# Designing a minibinder against an acyl-CoA dehydrogenase family protein

The target is an acyl-CoA dehydrogenase family protein from Gammaproteobacteria.

Target sequence, possibly a single domain of the protein: ISAVSVGAAERMLDDALRYAVERKQFGQPIASFQLIQAMLADSKAEIYAAKCMVLDAARRRDQGENISTEASCSKMFATEMCGRVADRCVQIH

Starting binder sequence: SRFLAEQKRRKEALKREAKRSPEAEYHFGKAERIFNRMIRKAEAQEREQAGDHSEEARRDEETARRLLNQLLEFMLIIIVGFVHN

Here is the predicted structure of the unmutated complex.
């Protein structure tokens, strides 16, 4: 579930970025506005963090560790992160 | 439009599944608010661009369709993760 949520967030962010560089307001792409840049940057950072959690949990599992807590943490974080990214993507549209 | 009505129907079906788990219902509720806001934006866009056959209008429609599909995918991920897990 965590990896699938990360993938969904990535796809939404990629589409929002493409929209932001193509769409113009006030004579320039909306990607040039600091508020839009901040939302894109925050989303990118949070996706990266969730990826790190997923990879760390997978690495520990491969080493034979019990990852029940790590999996639960990753599931909750990735799901809430995906919601925040989705919200920002709708705002950018 | 026919597409938007279908997307709303699909969301309602997923909502019924989300009620089977308190955790699913919590996350689904947040996603639903985002989905409903995008639906309202898409409806306004259709009114504003009625009869507009330009390439820009076509791309805007395609972009909105993609985002709504992605939001439904996210809702489905919630159902699978918290209801069927």

However plausible they look, all structures and binding effects here are computed predictions, not measurements.

## 1. T63→H

The binder's T63, on helix 3, rests against target H93. The histidine variant is predicted to associate with the target more readily than the starting design, and becomes the incumbent, the design on which further replacements are made.

H63 hydrogen-bonds to target D15 and E22 and lies against R18 and Y19. Its larger polar side chain probably reaches partners that threonine cannot. Farther off, binder K30 gains a salt bridge to target E80.

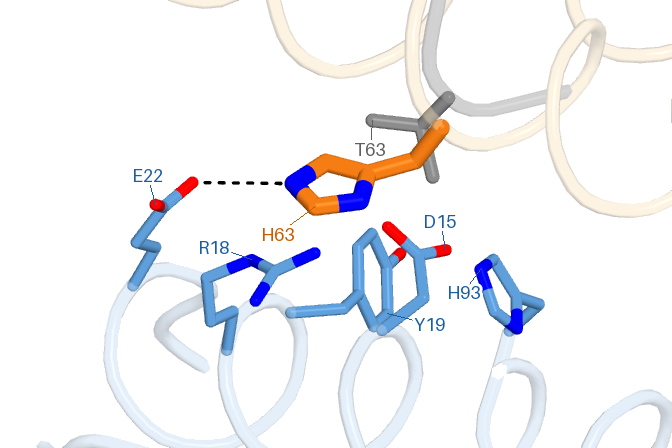
T63→H near target D15, R18, Y19, E22 and H93, with the old side chain gray, the new one orange and target residues blue. In every panel, a dashed line is a polar contact in that particular model; some don't hold up in repeat predictions, and the text doesn't count them.

## 2. Q49→R

Binder Q49, on helix 2, makes no lasting contact with the target. The binder bearing Q49→R is expected to engage about as tightly as the incumbent, so Q49 stays.

The arginine lies near target R23, another positive charge. It finds no favorable partner, and any repulsion seems to cost little.

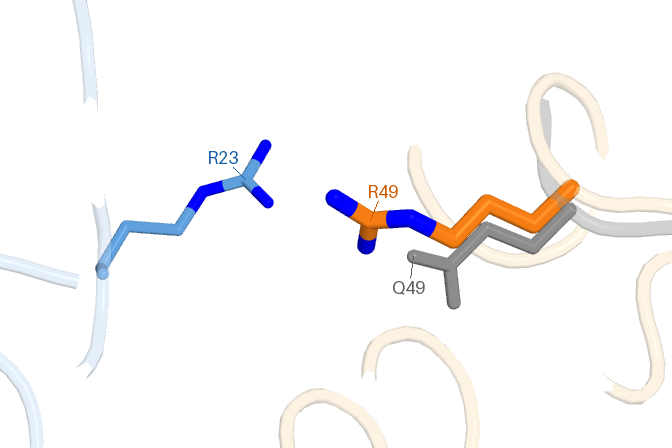
Q49→R near target R23.

## 3. Q45→E

Binder Q45, also on helix 2, has no consistent target partner. Relative to the incumbent, Q45→E makes the predicted interaction stronger, and it is carried forward with T63→H.

E45 rests against target H93 and hydrogen-bonds to it, a likely source of the gain, since a carboxylate is a good acceptor for a histidine NH. Nearby, binder Q70 takes over from binder H63 in hydrogen-bonding to target D15.

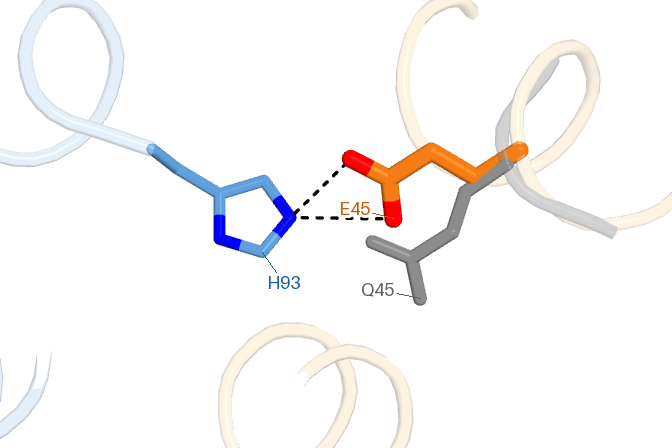
Q45→E near target H93.

## 4. H63→F

In the incumbent, binder H63 touches target D15, Y19 and H93, and hydrogen-bonds to the last of these. The H63→F variant is predicted to associate less readily and is set aside.

Phenylalanine keeps those neighbors and adds target A16, but its ring cannot make the hydrogen bond. This suggests that the site rewards polarity as well as bulk.

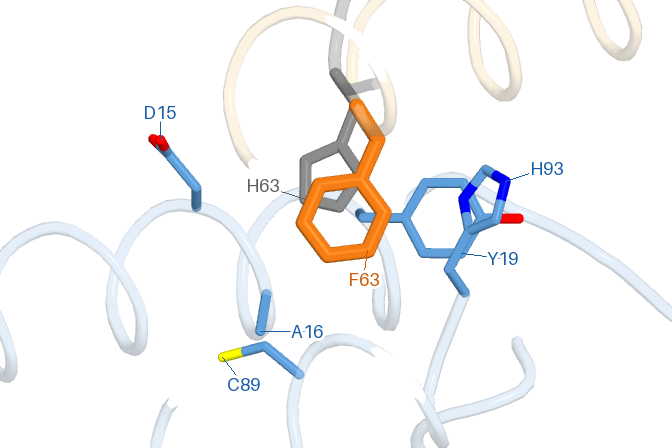
H63→F among target D15, A16, Y19, C89 and H93.

## 5. E45→T

Binder E45 leans on target H93 and hydrogen-bonds to it. With E45→T, the binder is computed to engage less tightly than the incumbent, which keeps its glutamate.

T45 has no persistent target contact and is probably too short to reach. The original glutamine had the length but no steady contact either, so both reach and charge may matter.

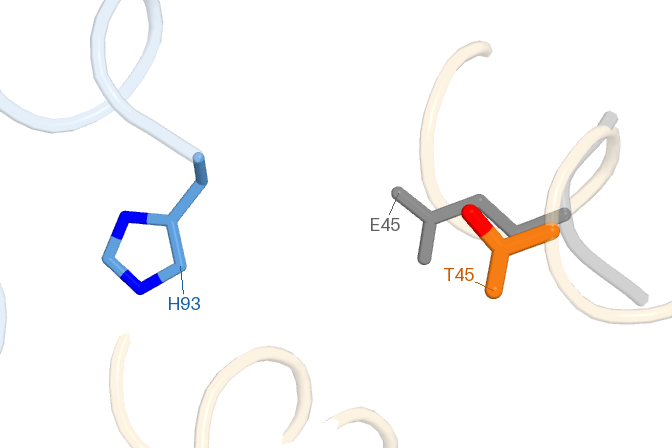
E45→T near target H93.

## 6. G81→L

Binder G81, near the end of helix 3, hydrogen-bonds through its backbone to target K75. G81→L makes the modelled interaction much weaker than the incumbent's and is dropped.

Leucine touches target I1 and K75, but the backbone hydrogen bond disappears, as does the contact between binder V80 and target I1. A bulky side chain may prevent the close approach that glycine allows.

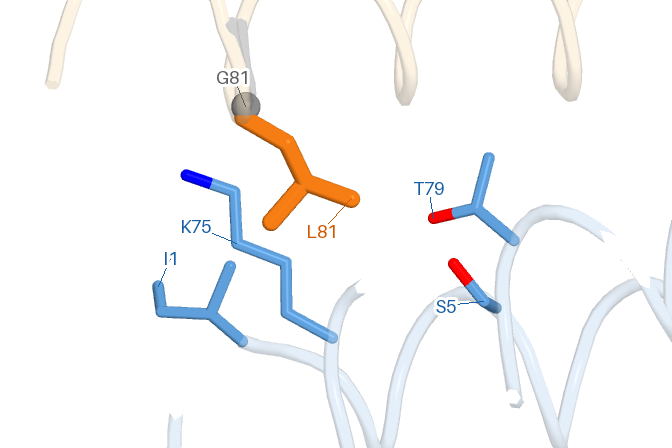
G81→L among target I1, S5, K75 and T79.

## 7. K41→Y

From helix 2, binder K41 hydrogen-bonds to the backbone of target V90 and H93 and lies along H93. The tyrosine variant is predicted to associate far less readily than the incumbent and is discarded.

No reliable bound arrangement emerges, so new contacts cannot be assigned. Lysine's flexible, charged tip probably suits the backbone carbonyls at the end of the target helix better than a rigid ring does.

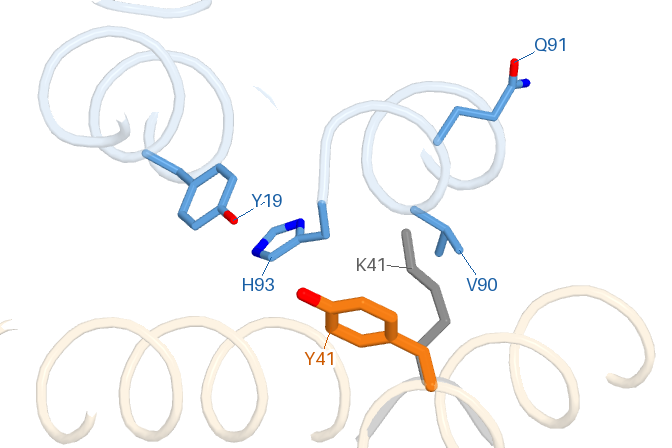
K41→Y with target Y19, V90, Q91 and H93.

## 8. E73→W

Binder E73, on helix 3, forms a salt bridge with target R11. The binder bearing E73→W is expected to engage far less tightly than the incumbent, so E73 remains.

Tryptophan lies against target V4 instead. That nonpolar contact apparently cannot repay the loss of the charge pair, and the hydrogen bonds from binder E45 and Q70 to the target vanish too.

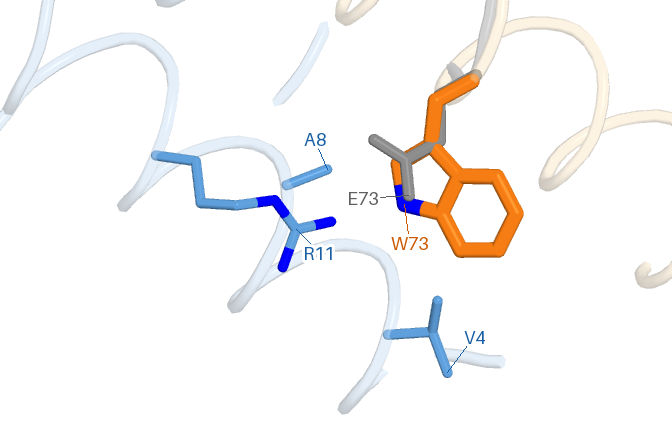
E73→W near target V4, A8 and R11.

## 9. I78→V

Binder I78, on helix 3, only grazes target T79. Relative to the incumbent, I78→V weakens the predicted interaction and is not kept.

Valine grazes the same residue, so the direct contacts do not explain the result. The distant hydrogen bond between binder E45 and target H93 is lost, perhaps reflecting a shift in how the helices sit.

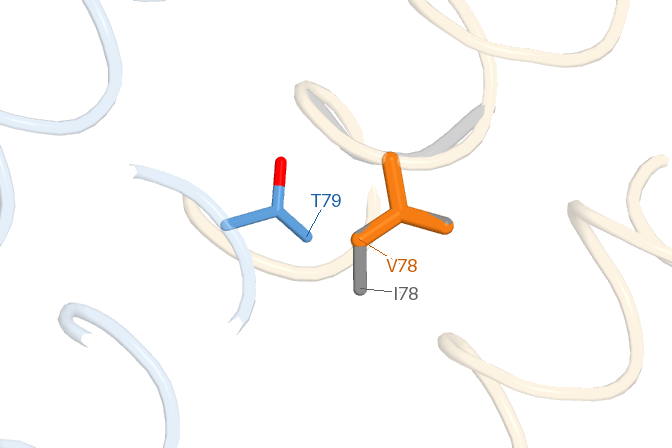
I78→V near target T79.

## 10. M38→G

Binder M38, on helix 2, nestles against target V90 and H93. The glycine variant is computed to associate much less readily, and the incumbent stands.

G38 scarcely reaches target V90, while binder L67 loses contact with target M12 and C89. Removing the side chain probably leaves a hollow in the nonpolar packing, and glycine may also loosen the helix.

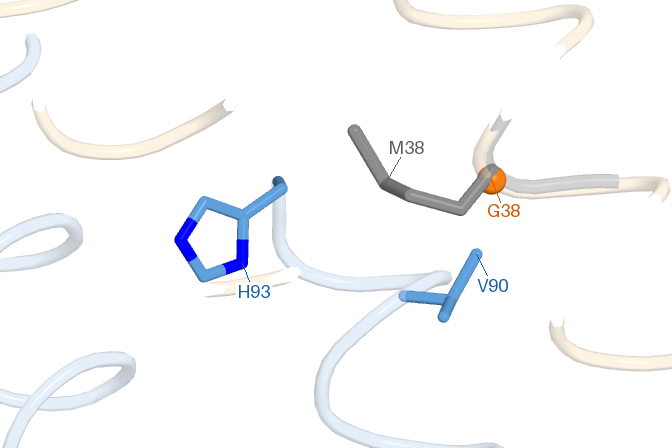
M38→G near target V90 and H93.

## 11. H63→A

Binder H63 sits among target D15, Y19 and H93, hydrogen-bonded to H93. The binder bearing H63→A is predicted to engage much less tightly than the incumbent and is set aside.

Alanine touches only target Y19. Phenylalanine gave up the hydrogen bond but kept a ring, whereas alanine gives up both, which may explain the larger penalty.

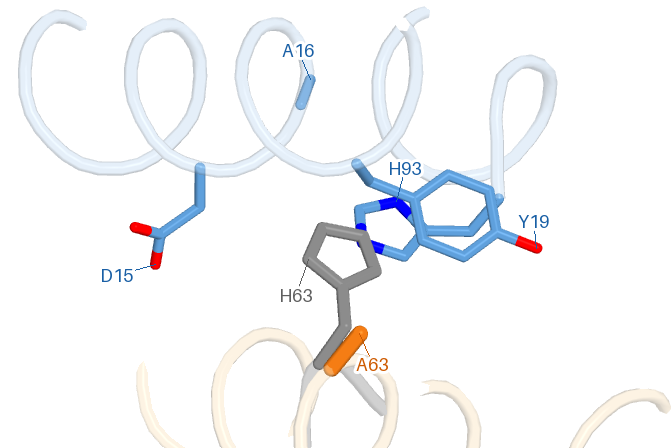
H63→A among target D15, A16, Y19 and H93.

## 12. K41→W

Binder K41 donates hydrogen bonds to the target backbone at V90 and H93. K41→W makes the computed interaction far weaker than the incumbent's, so lysine stays.

As with tyrosine, the binder cannot be placed on the target with confidence. Both results suggest that a large aromatic group is a poor substitute for a slender, positively charged donor here.

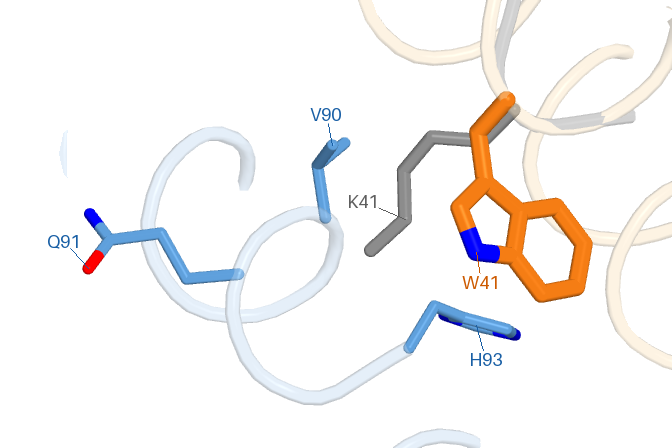
K41→W with target V90, Q91 and H93.

## 13. R66→Y

Binder R66, on helix 3, makes a salt bridge with target D15 but also lies near the positive target R18. The R66→Y variant is expected to associate less readily than the incumbent and is dropped.

Tyrosine rests against target R11 and D15, and binder Q70 switches its hydrogen bond from target D15 to R11. The salt bridge seems to be worth more than relief from the neighboring like charge.

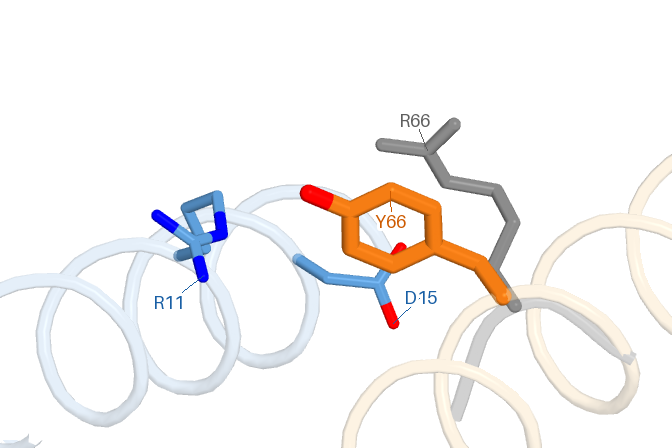
R66→Y near target R11 and D15.

## 14. F82→Y

Binder F82, toward the end of helix 3, lies across target K75 and T79. With F82→Y, the binder is predicted to engage less tightly than the incumbent, which retains phenylalanine.

Tyrosine touches the same residues, so the contacts offer no clear explanation. Its hydroxyl might be partly shielded from water without gaining a partner.

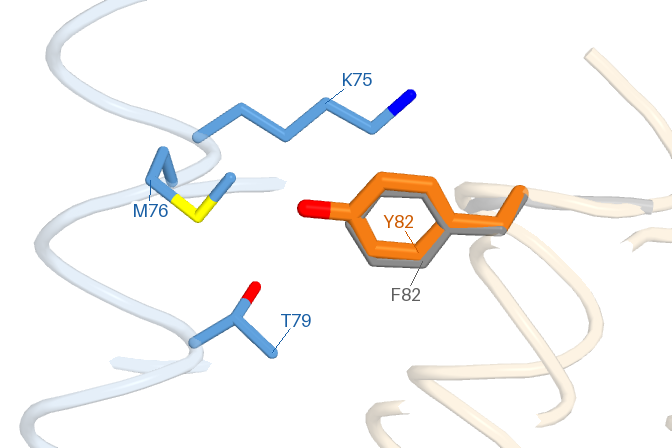
F82→Y near target K75, M76 and T79.

## 15. R37→M

Binder R37, on helix 2, forms a salt bridge with target D87 and touches target V90. R37→M leaves the modelled interaction about as strong as the incumbent's, and is not adopted.

Methionine loses the salt bridge but still touches target V90. The nonpolar stem may be what matters here, or new contacts may compensate: binder H27 meets target M76, and binder F74 meets target T79.

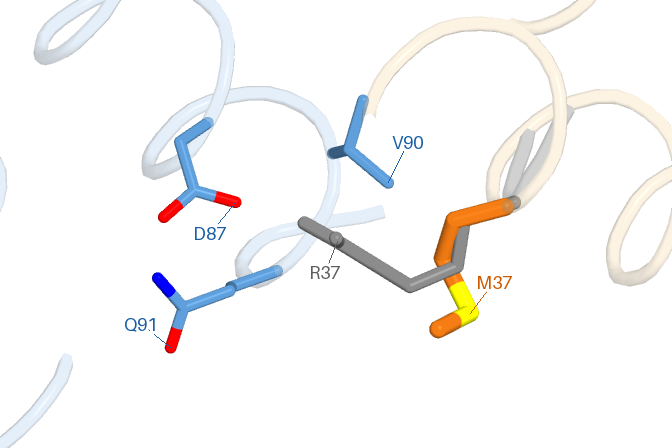
R37→M near target D87, V90 and Q91.

## 16. I34→K

Binder I34, on helix 2, fits against target A86, D87 and V90. The lysine variant is predicted to associate far less readily than the incumbent and is discarded.

K34 touches target G83, A86 and D87, but loses V90 and forms no salt bridge with D87. The likely cost is an unpaired charge on a largely nonpolar patch.

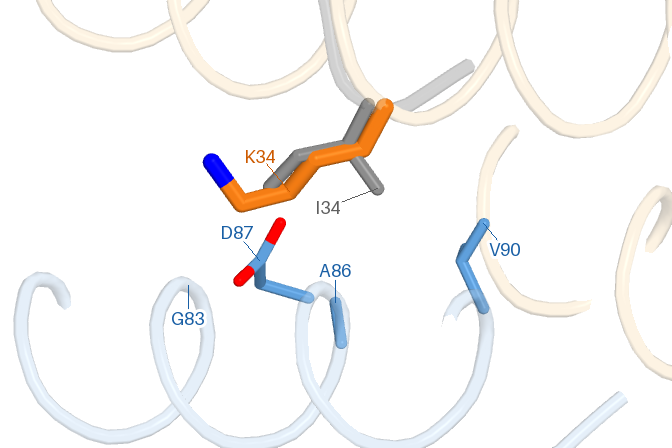
I34→K among target G83, A86, D87 and V90.

## 17. E73→F

Binder E73 pairs its negative charge with target R11. The binder bearing E73→F is computed to engage much less tightly than the incumbent, so glutamate stays.

Phenylalanine settles against target V4 and A8, while the salt bridge and the hydrogen bonds from binder E45 and Q70 are lost. The parallel with tryptophan suggests that charge pairing matters more here than added nonpolar surface.

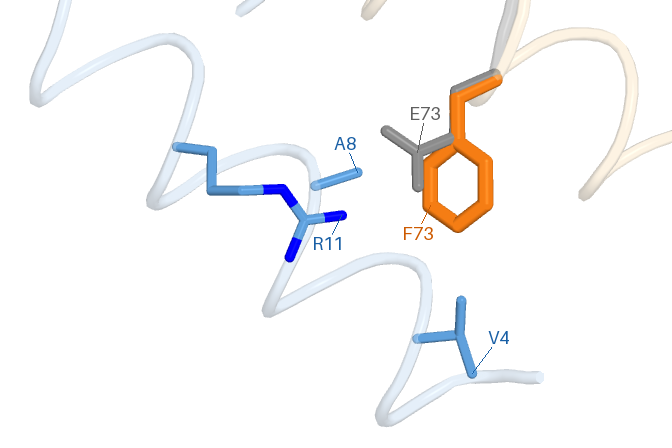
E73→F near target V4, A8 and R11.

## 18. M38→L

Binder M38 fills the space beside target V90 and H93. Relative to the incumbent, M38→L makes the predicted interaction neither clearly stronger nor weaker, so methionine is retained.

Leucine reaches the same target residues. Unlike glycine, it seems to supply enough nonpolar bulk to stand in for methionine.

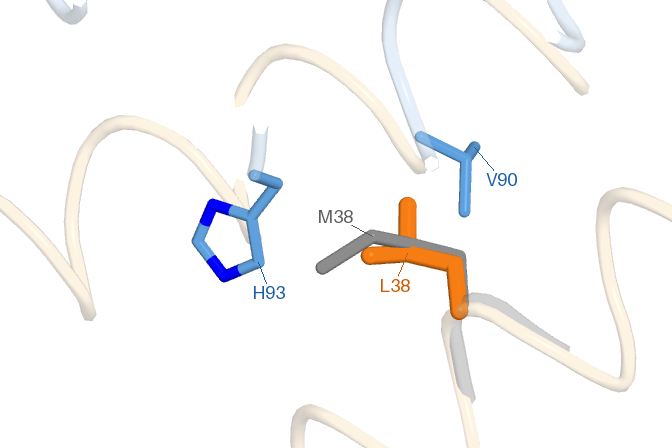
M38→L near target V90 and H93.

## 19. M38→I

Isoleucine now replaces binder M38, the neighbor of target V90 and H93. This variant is expected to associate far less readily than the incumbent and is not kept.

Its placement on the target is too uncertain to read contacts from. Since its isomer leucine is tolerated, shape is the likely issue: isoleucine branches next to the backbone, where it may crowd its neighbors.

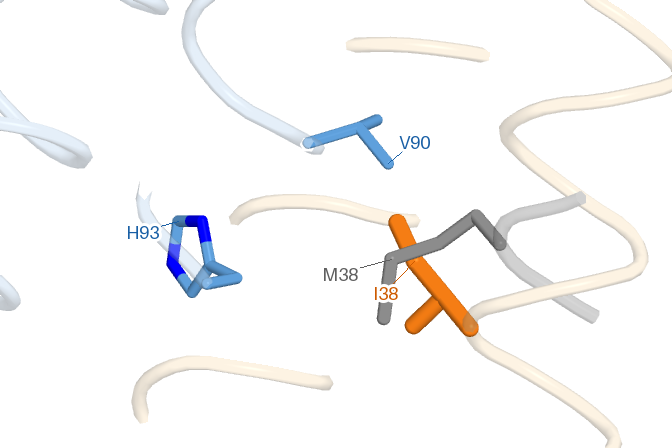
M38→I with target V90 and H93.

## The resulting design

The best design overall carries T63→H and Q45→E. It is predicted to bind far better than the starting design, and its interface is modelled with confidence.

Final binder sequence: SRFLAEQKRRKEALKREAKRSPEAEYHFGKAERIFNRMIRKAEAEEREQAGDHSEEARRDEEHARRLLNQLLEFMLIIIVGFVHN

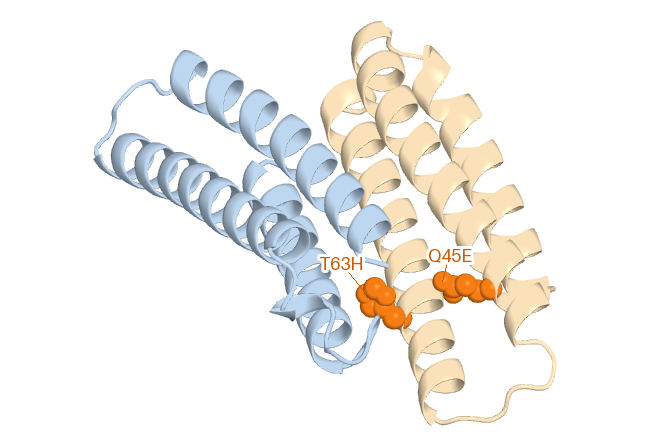
The whole final complex, with the target pale blue, the binder pale orange and the side chains from T63→H and Q45→E as orange spheres.

## What this target wants from a binder

The predictions favor a binder whose helices 2 and 3 surround target H93 with polar partners. That means lysine at binder position 41 to reach the target backbone, glutamate at 45, and histidine at 63, which offers both a ring and a hydrogen bond.

Beside this cluster, they favor well-fitted nonpolar side chains against target V90: isoleucine at binder position 34, and methionine or leucine at 38. Binder L67, F74 and I77 extend the modelled packing along helix 3, though their preferences are untested.

Elsewhere on helix 3, the predictions favor binder R66 and E73, opposite target D15 and R11, along with binder I78, G81 and F82 near target K75 and T79. Not every salt bridge appears necessary, since binder position 37 accepts methionine. Position 49 also tolerates arginine.

The replacements to avoid, on these predictions, are aromatics at 41, 66 or 73, lysine at 34, glycine or isoleucine at 38, threonine at 45, phenylalanine or alanine at 63, and leucine at 81. Even the conservative I78→V and F82→Y carry a predicted cost. Across these variants, trading a hydrogen bond or salt bridge for extra nonpolar contact never improves predicted binding.